# Mutating an antibody Fv against the cyclin-dependent kinases regulatory subunit

The target is the cyclin-dependent kinases regulatory subunit from Sauria.

Target sequence: MAHKQIYYSDKYDDEEFEYRHVMLPKDIAKLVPKTHLMSESEWRNLGVQQSQGWVHYMIHEPEPHILLFRRPLPKKPEK

Starting Fv, with each chain numbered sequentially: VH: QVQLVQSGAEVKKPGASVKVSCKASGYSLAGDFINWVRQAPGQGLEWMGDILIASGYTQYDKKFQGRVTMTRDTSISTAYMELSRLRSDDTAVYYCAREDLRIYSGLAFDVWGQGTTVTVSS VL: DIQMTQSPSFLSASVGDRVTITCRASQGIYNTLAWYQQKPEKAPKRLIYANKPSNSGVPSRFSGSGSGTEFTLTISSLQPEDFATYYCQQLYSSPRTFGQGTKLEIK

Backbone model:
């Protein structure tokens, strides 16, 4: 299946966001728009399976098959 | 301050291999591409390939395909470039350079290592 | 592969001059172009990507312009520390090719 060929990186973070890269096989990567960032429905239609809140936040032109995702870290409402 | 620190100069004979290291100081490489660029004496810059640290994904210029291998060890924030079957025209300074994929202003090669001189002579 | 051609290859100028360096791509690359400064025996330093400076200490006298196939680096008032070799690089597709360089010398 297409999702068996989709690679999901480990997550990494900074002070505000957690990040993930998703790598698409060549045939799916051809369908990635080069002119705009994808909505959630668009990247789910490509077969990307991940929880809610992930945002396609930037295009890295030389590697269009690598999708760059981030989402806000939970606020620390502590004490 | 973000720094990339490379391994020291190497002198090699034709046919040998060289492996250059590139270690991040004071930060994690997890969100980076590390690019390798070389510069022969008196010449311009030549892109060799890159590696995405989070996954180990690589791309190589076809000129080096079959002779170059780029790897990383995320536990020590270090990238490596190995070039095999060295020839005298591989004599150059080899640089690593990062792209920070977390922010648009971090694209292109925003931080460079100091360079590693590799001399190939018979 | 996308070829990058810089002009001029050499430029002689005085402190205070306005200097322009041009870079031509063999095909359209939108604005995916970087400029680097390299001093002798030093690693290159990124000045500009996509016509905007990096978020680290690049002086405001450096500016980039252009899109498509034609790009210009401008130094509005040349300073003594600006004498170096300058490279453009396209980052539209791999291999991420550099221009041949422009050496800026003191007059």

Nothing here is measured experimentally; structures and binding effects alike are computational predictions.

## Step 1: light L91A

The light L91A mutant is predicted to bind more tightly than the starting design. In CDR-L3, leucine only grazes the target's Glu61 and Pro62, and alanine does the same, so the contacts do not explain the gain. This variant becomes the running best.

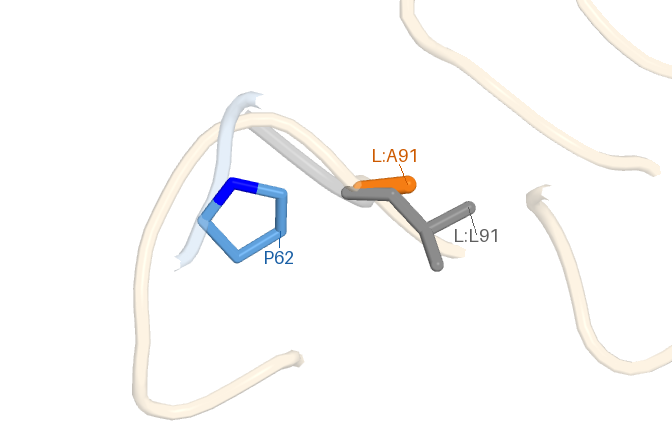
Light L91A beside target Pro62, with the old side chain in gray, the new one in orange and the target in blue. Throughout, dashed lines are the polar contacts of just the one model drawn; a bond that most other predictions lack is treated as absent in the text.

## Step 2: heavy F33K, heavy L107Y and light S94F

With heavy F33K, heavy L107Y and light S94F, the binder is expected to grip less tightly than the running best. Heavy Phe33 in CDR-H1 rests against target His60 and Glu63, whereas lysine hydrogen-bonds to the first and forms a salt bridge with the second. Heavy Tyr107 keeps leucine's contact with target Met58, adding His60 and a hydrogen bond to the Ile59 backbone. Light Phe94 trades serine's hydrogen bond to target Glu63 for packing against Pro62 and Glu63.

Nearby, heavy Glu99 loses its hold on target His60, and light Arg96 comes away from target Pro62. These losses may outweigh the new bonds, though no single mutation can be blamed. None is kept.

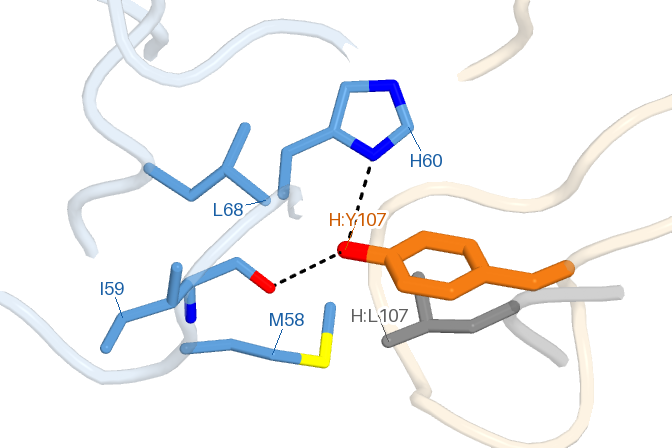
Heavy L107Y with target Met58, Ile59, His60 and Leu68.

## Step 3: heavy S55Y

Heavy S55Y brings a large predicted loss of affinity. This CDR-H2 serine sits against target Tyr7 and His21 and hydrogen-bonds to the histidine. With tyrosine, no reliable bound arrangement emerges, plausibly because the ring cannot fit where a small hydroxyl side chain does. Serine stays.

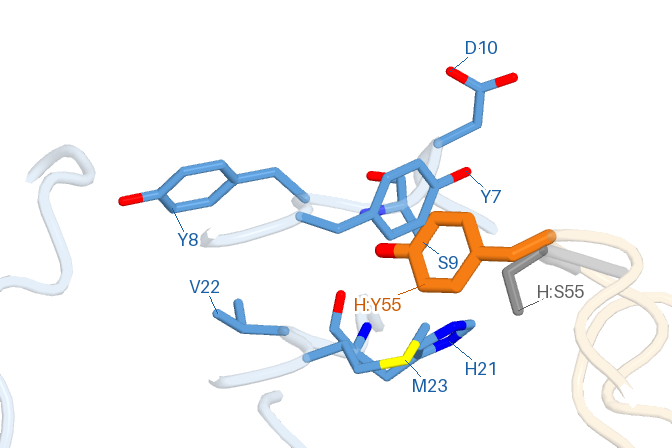
Heavy S55Y laid onto the earlier design's pose, near target Tyr7, His21 and Met23.

## Step 4: heavy L107F

The heavy L107F variant is modelled as binding less tightly than the running best. Leucine, in CDR-H3, touches target Met58, while phenylalanine also reaches His60, Glu61 and Pro62, and heavy Phe33 picks up target Ile66. However, heavy Ser55 loses its hydrogen bond to target His21, and heavy Glu99 no longer packs against target His60.

Both aromatic residues tried here coincide with lost contacts elsewhere, which suggests that the extra bulk unsettles the fit. Leucine is retained.

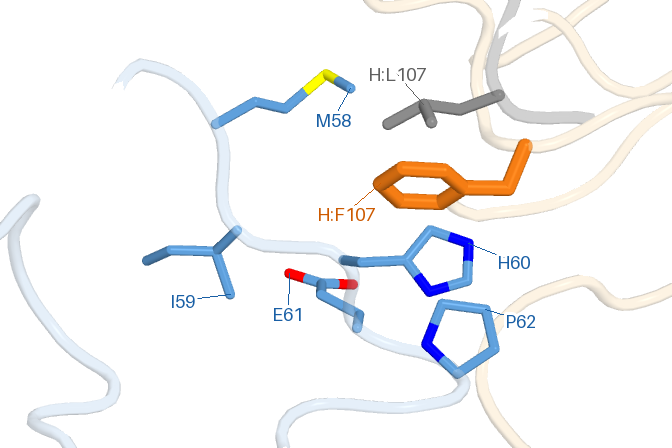
Heavy L107F alongside the target stretch from Met58 to Pro62.

## Step 5: heavy L52K

The heavy L52K mutant is expected to bind far more weakly than the running best. Leu52 in CDR-H2 lies on His21 and Ile66, both in the target's strands, and the lysine variant cannot be placed with confidence. Burying a charge against isoleucine is probably costly. The mutation is dropped.

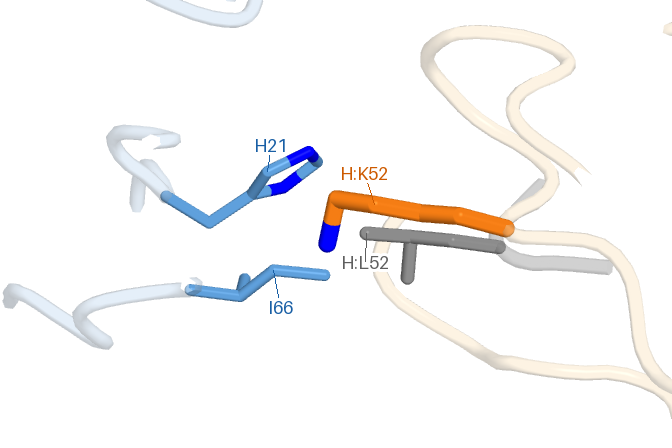
Heavy L52K overlaid on the earlier pose, with target His21 and Ile66.

## Step 6: heavy Y57T

The heavy Y57T form has a much looser predicted grip. This CDR-H2 tyrosine covers target Met23 and Ile66 and hydrogen-bonds to His65, while threonine yields no convincing complex. Threonine also carries a hydroxyl, but it is probably too short to reach the histidine or cover the hydrophobic pair. Tyrosine stays.

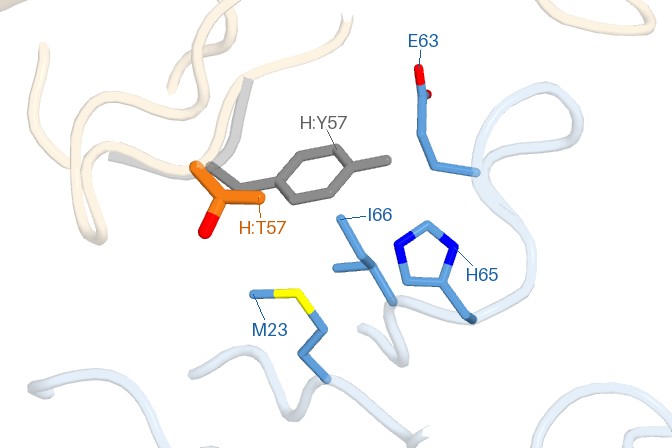
Heavy Y57T on the earlier pose, with target Met23, Glu63, His65 and Ile66.

## Step 7: heavy L52F, E99R and R102N

For heavy L52F, E99R and R102N together, the prediction is a steep fall in affinity. In the running best, heavy Leu52 meets target His21 and Ile66, heavy Glu99 hydrogen-bonds to target His60, and heavy Arg102 leans on target Tyr19. The variant has no dependable binding pose. Added bulk, a reversed charge and a shortened side chain could each contribute, and all three mutations are discarded.

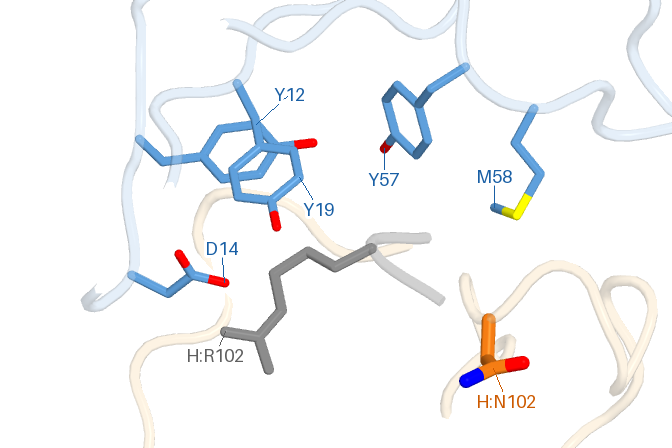
Heavy R102N superimposed on the earlier pose, near target Tyr12, Asp14 and Tyr19.

## Step 8: light T32L

The light T32L variant is computed to bind more tightly than the running best. Threonine and leucine both rest against target Glu61 from CDR-L1, so the partner is unchanged. Leucine may cover the nonpolar stem of the glutamate better, though the contacts alone do not show this. The mutation is carried forward with light L91A.

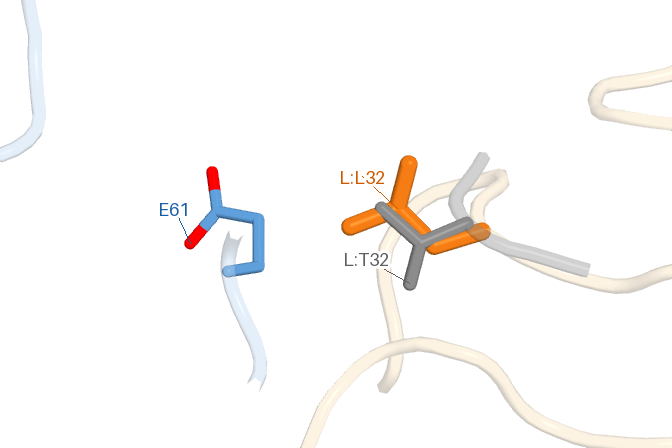
Light T32L next to target Glu61.

## Step 9: heavy L101I, heavy Y104P and light Y30K

The mutant combining heavy L101I, heavy Y104P and light Y30K is predicted to bind more strongly than the running best. In CDR-H3, Ile101 preserves leucine's backbone hydrogen bond to the target's Tyr57 and its contact with Leu68, but gives up His60. Heavy Pro104 touches target Met58, as tyrosine does. In CDR-L1, Tyr30 has no stable partner, whereas Lys30 forms a salt bridge with target Glu61.

The new charge pair is an appealing explanation, but this step cannot separate the mutations. All three enter the running best.

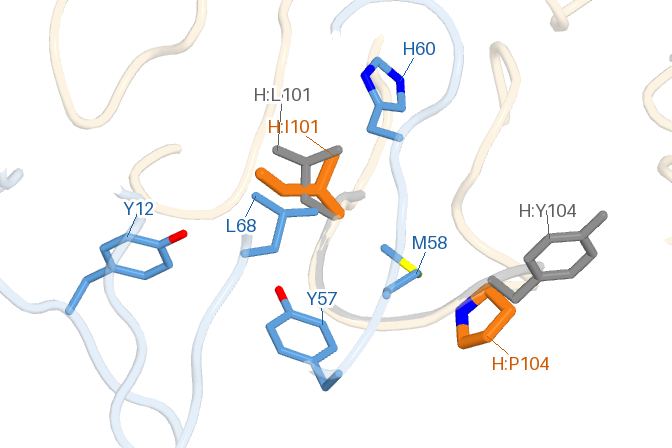
Heavy L101I and Y104P with target Tyr12, Tyr57, Met58, His60 and Leu68.

## Step 10: light Y92K

The light Y92K form is expected to grip about as tightly as the running best. Tyr92 in CDR-L3 lies against target Glu61, and lysine keeps that contact while adding a salt bridge. Light Lys30 already pairs with this glutamate, so a second positive charge may have little to offer. The mutation is not kept.

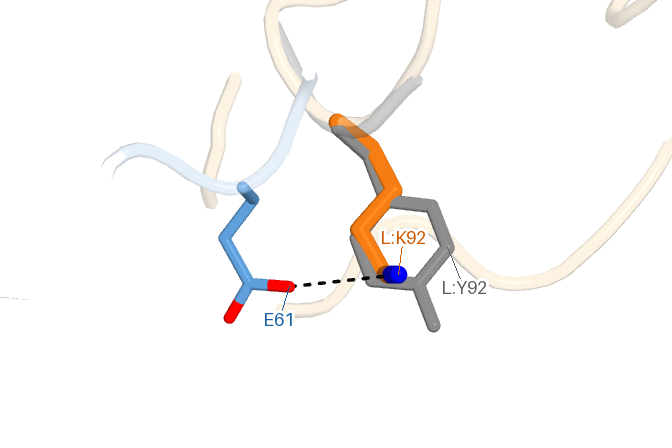
Light Y92K beside target Glu61.

## Step 11: heavy A30I, Y57R and R102S

Heavy A30I, Y57R and R102S together cause a large computed loss of affinity. Beforehand, heavy Ala30 in CDR-H1 touches target Tyr12, heavy Tyr57 engages target Met23, His65 and Ile66, and heavy Arg102 lies against target Tyr12 and Tyr19. Afterwards, no trustworthy complex is found. Losing heavy Tyr57 is a reasonable suspect given step 6, but the other mutations may hurt too. The running best stands.

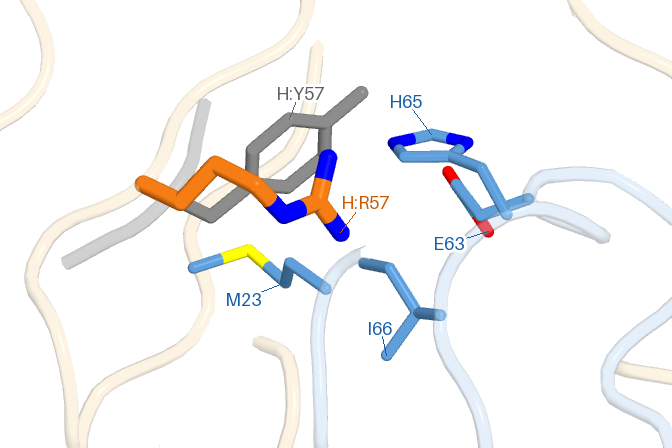
Heavy Y57R laid onto the earlier pose, with target Met23, Glu63, His65 and Ile66.

## Step 12: light S94D

The light S94D variant is predicted to bind far less tightly than the running best. Serine at this CDR-L3 position now only brushes target Pro62 and Glu63, yet aspartate leaves the binder without a credible pose. Repulsion from Glu63 is a likely reason, since charge can matter even where direct contact is slight. Serine remains.

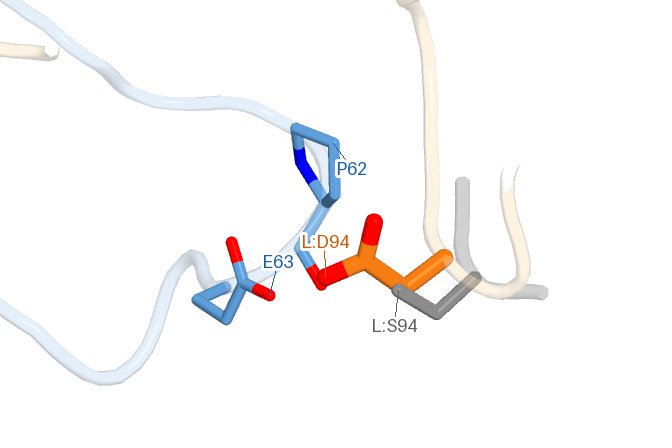
Light S94D overlaid on the earlier pose, near target Pro62 and Glu63.

## Step 13: heavy R102V

The heavy R102V mutant is expected to bind much more weakly than the running best. The CDR-H3 arginine spans target Tyr12 and Tyr19, while valine reaches only Tyr19. Light Tyr92 also loses contact with target Glu61. Arginine's length and flat, charged tip probably suit these aromatic rings better than a short, branched side chain does. That would also fit steps 7 and 11, which shorten this residue. Arginine stays.

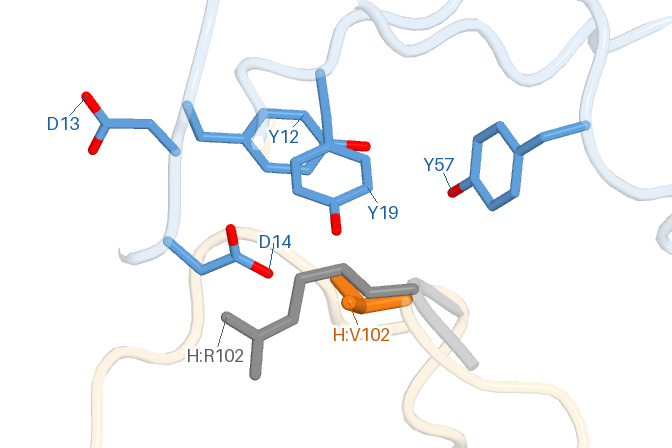
Heavy R102V with target Tyr12, Asp14, Tyr19 and Tyr57.

## Step 14: heavy L52D

The heavy L52D form is modelled as gripping far less tightly. Leucine's contact with target His21 and Ile66 gives way to a complex that cannot be reliably placed. Since lysine fares badly too, this spot seems to need a nonpolar side chain and to reject either charge. The mutation is dropped.

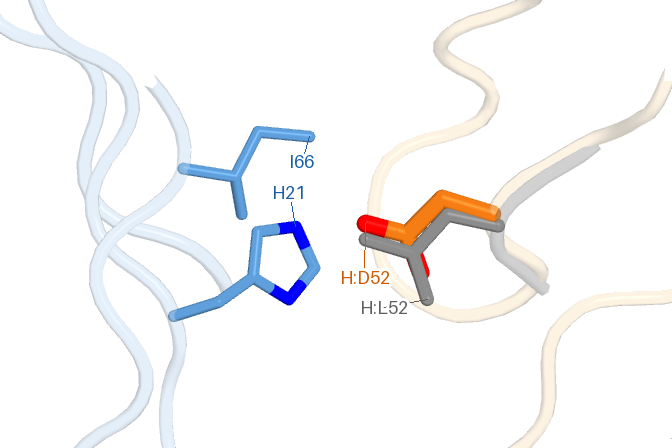
Heavy L52D on the earlier pose, with target His21 and Ile66.

## Step 15: heavy P104Y

Heavy P104Y, which restores the starting residue, brings a predicted gain in affinity and is kept. Proline and tyrosine both contact target Met58, and light Tyr92 loses its contact with target Glu61, so the contacts offer no clear reason. Tyrosine may cover the methionine better, or free CDR-H3 from proline's backbone constraint. The result implies that the gain in step 9 comes from heavy L101I, light Y30K or both.

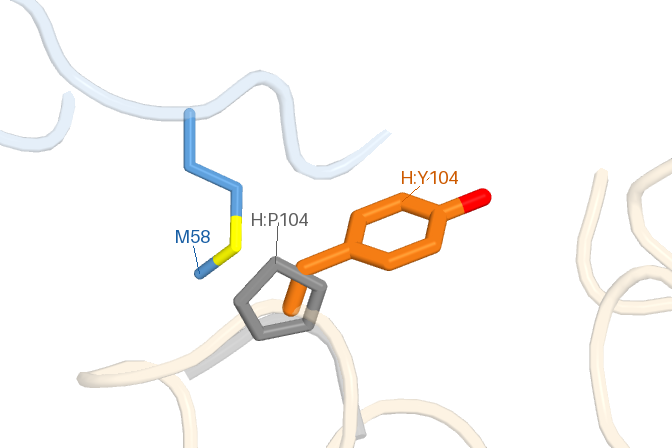
Heavy P104Y against target Met58.

## The final design

The best design overall carries heavy L101I and light Y30K, T32L and L91A. It is predicted to bind far more tightly than the start, and its interface is modelled with confidence.

Final sequence: VH: QVQLVQSGAEVKKPGASVKVSCKASGYSLAGDFINWVRQAPGQGLEWMGDILIASGYTQYDKKFQGRVTMTRDTSISTAYMELSRLRSDDTAVYYCAREDIRIYSGLAFDVWGQGTTVTVSS VL: DIQMTQSPSFLSASVGDRVTITCRASQGIKNLLAWYQQKPEKAPKRLIYANKPSNSGVPSRFSGSGSGTEFTLTISSLQPEDFATYYCQQAYSSPRTFGQGTKLEIK

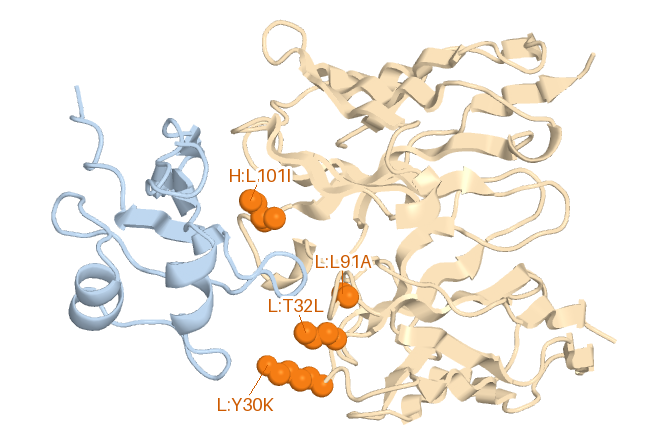
The whole final complex, with the target in pale blue, the binder in pale orange and the side chains that differ from the start as orange spheres.

## What this target wants from a binder

Around the target's His21, Met23 and Ile66, the predictions favor a closely fitted CDR-H2: nonpolar leucine at heavy 52, small, hydrogen-bonding serine at heavy 55, and tyrosine at heavy 57, which also reaches target His65. In CDR-H3, they favor a long arginine at 102 beside target Tyr19, with tyrosine at 104 and leucine at 107 against target Met58. Heavy Ile101 supplies aliphatic contact with target Leu68 and a backbone hydrogen bond to target Tyr57.

Along the target's acidic loop from His60 to Glu63, the best model keeps heavy Phe33, Gln59 and Glu99, though none is tested alone. On the light chain, the predictions favor leucine at 32 and a small alanine at 91. Light Lys30 pairs with target Glu61, but its contribution is not separated from that of heavy Ile101.

The predictions argue against a charge at heavy 52, a bulky ring at heavy 55 or 107, short side chains at heavy 57 or 102, proline at heavy 104 and an acidic residue at light 94. They also favor preserving the existing fit over adding contacts that come at its expense.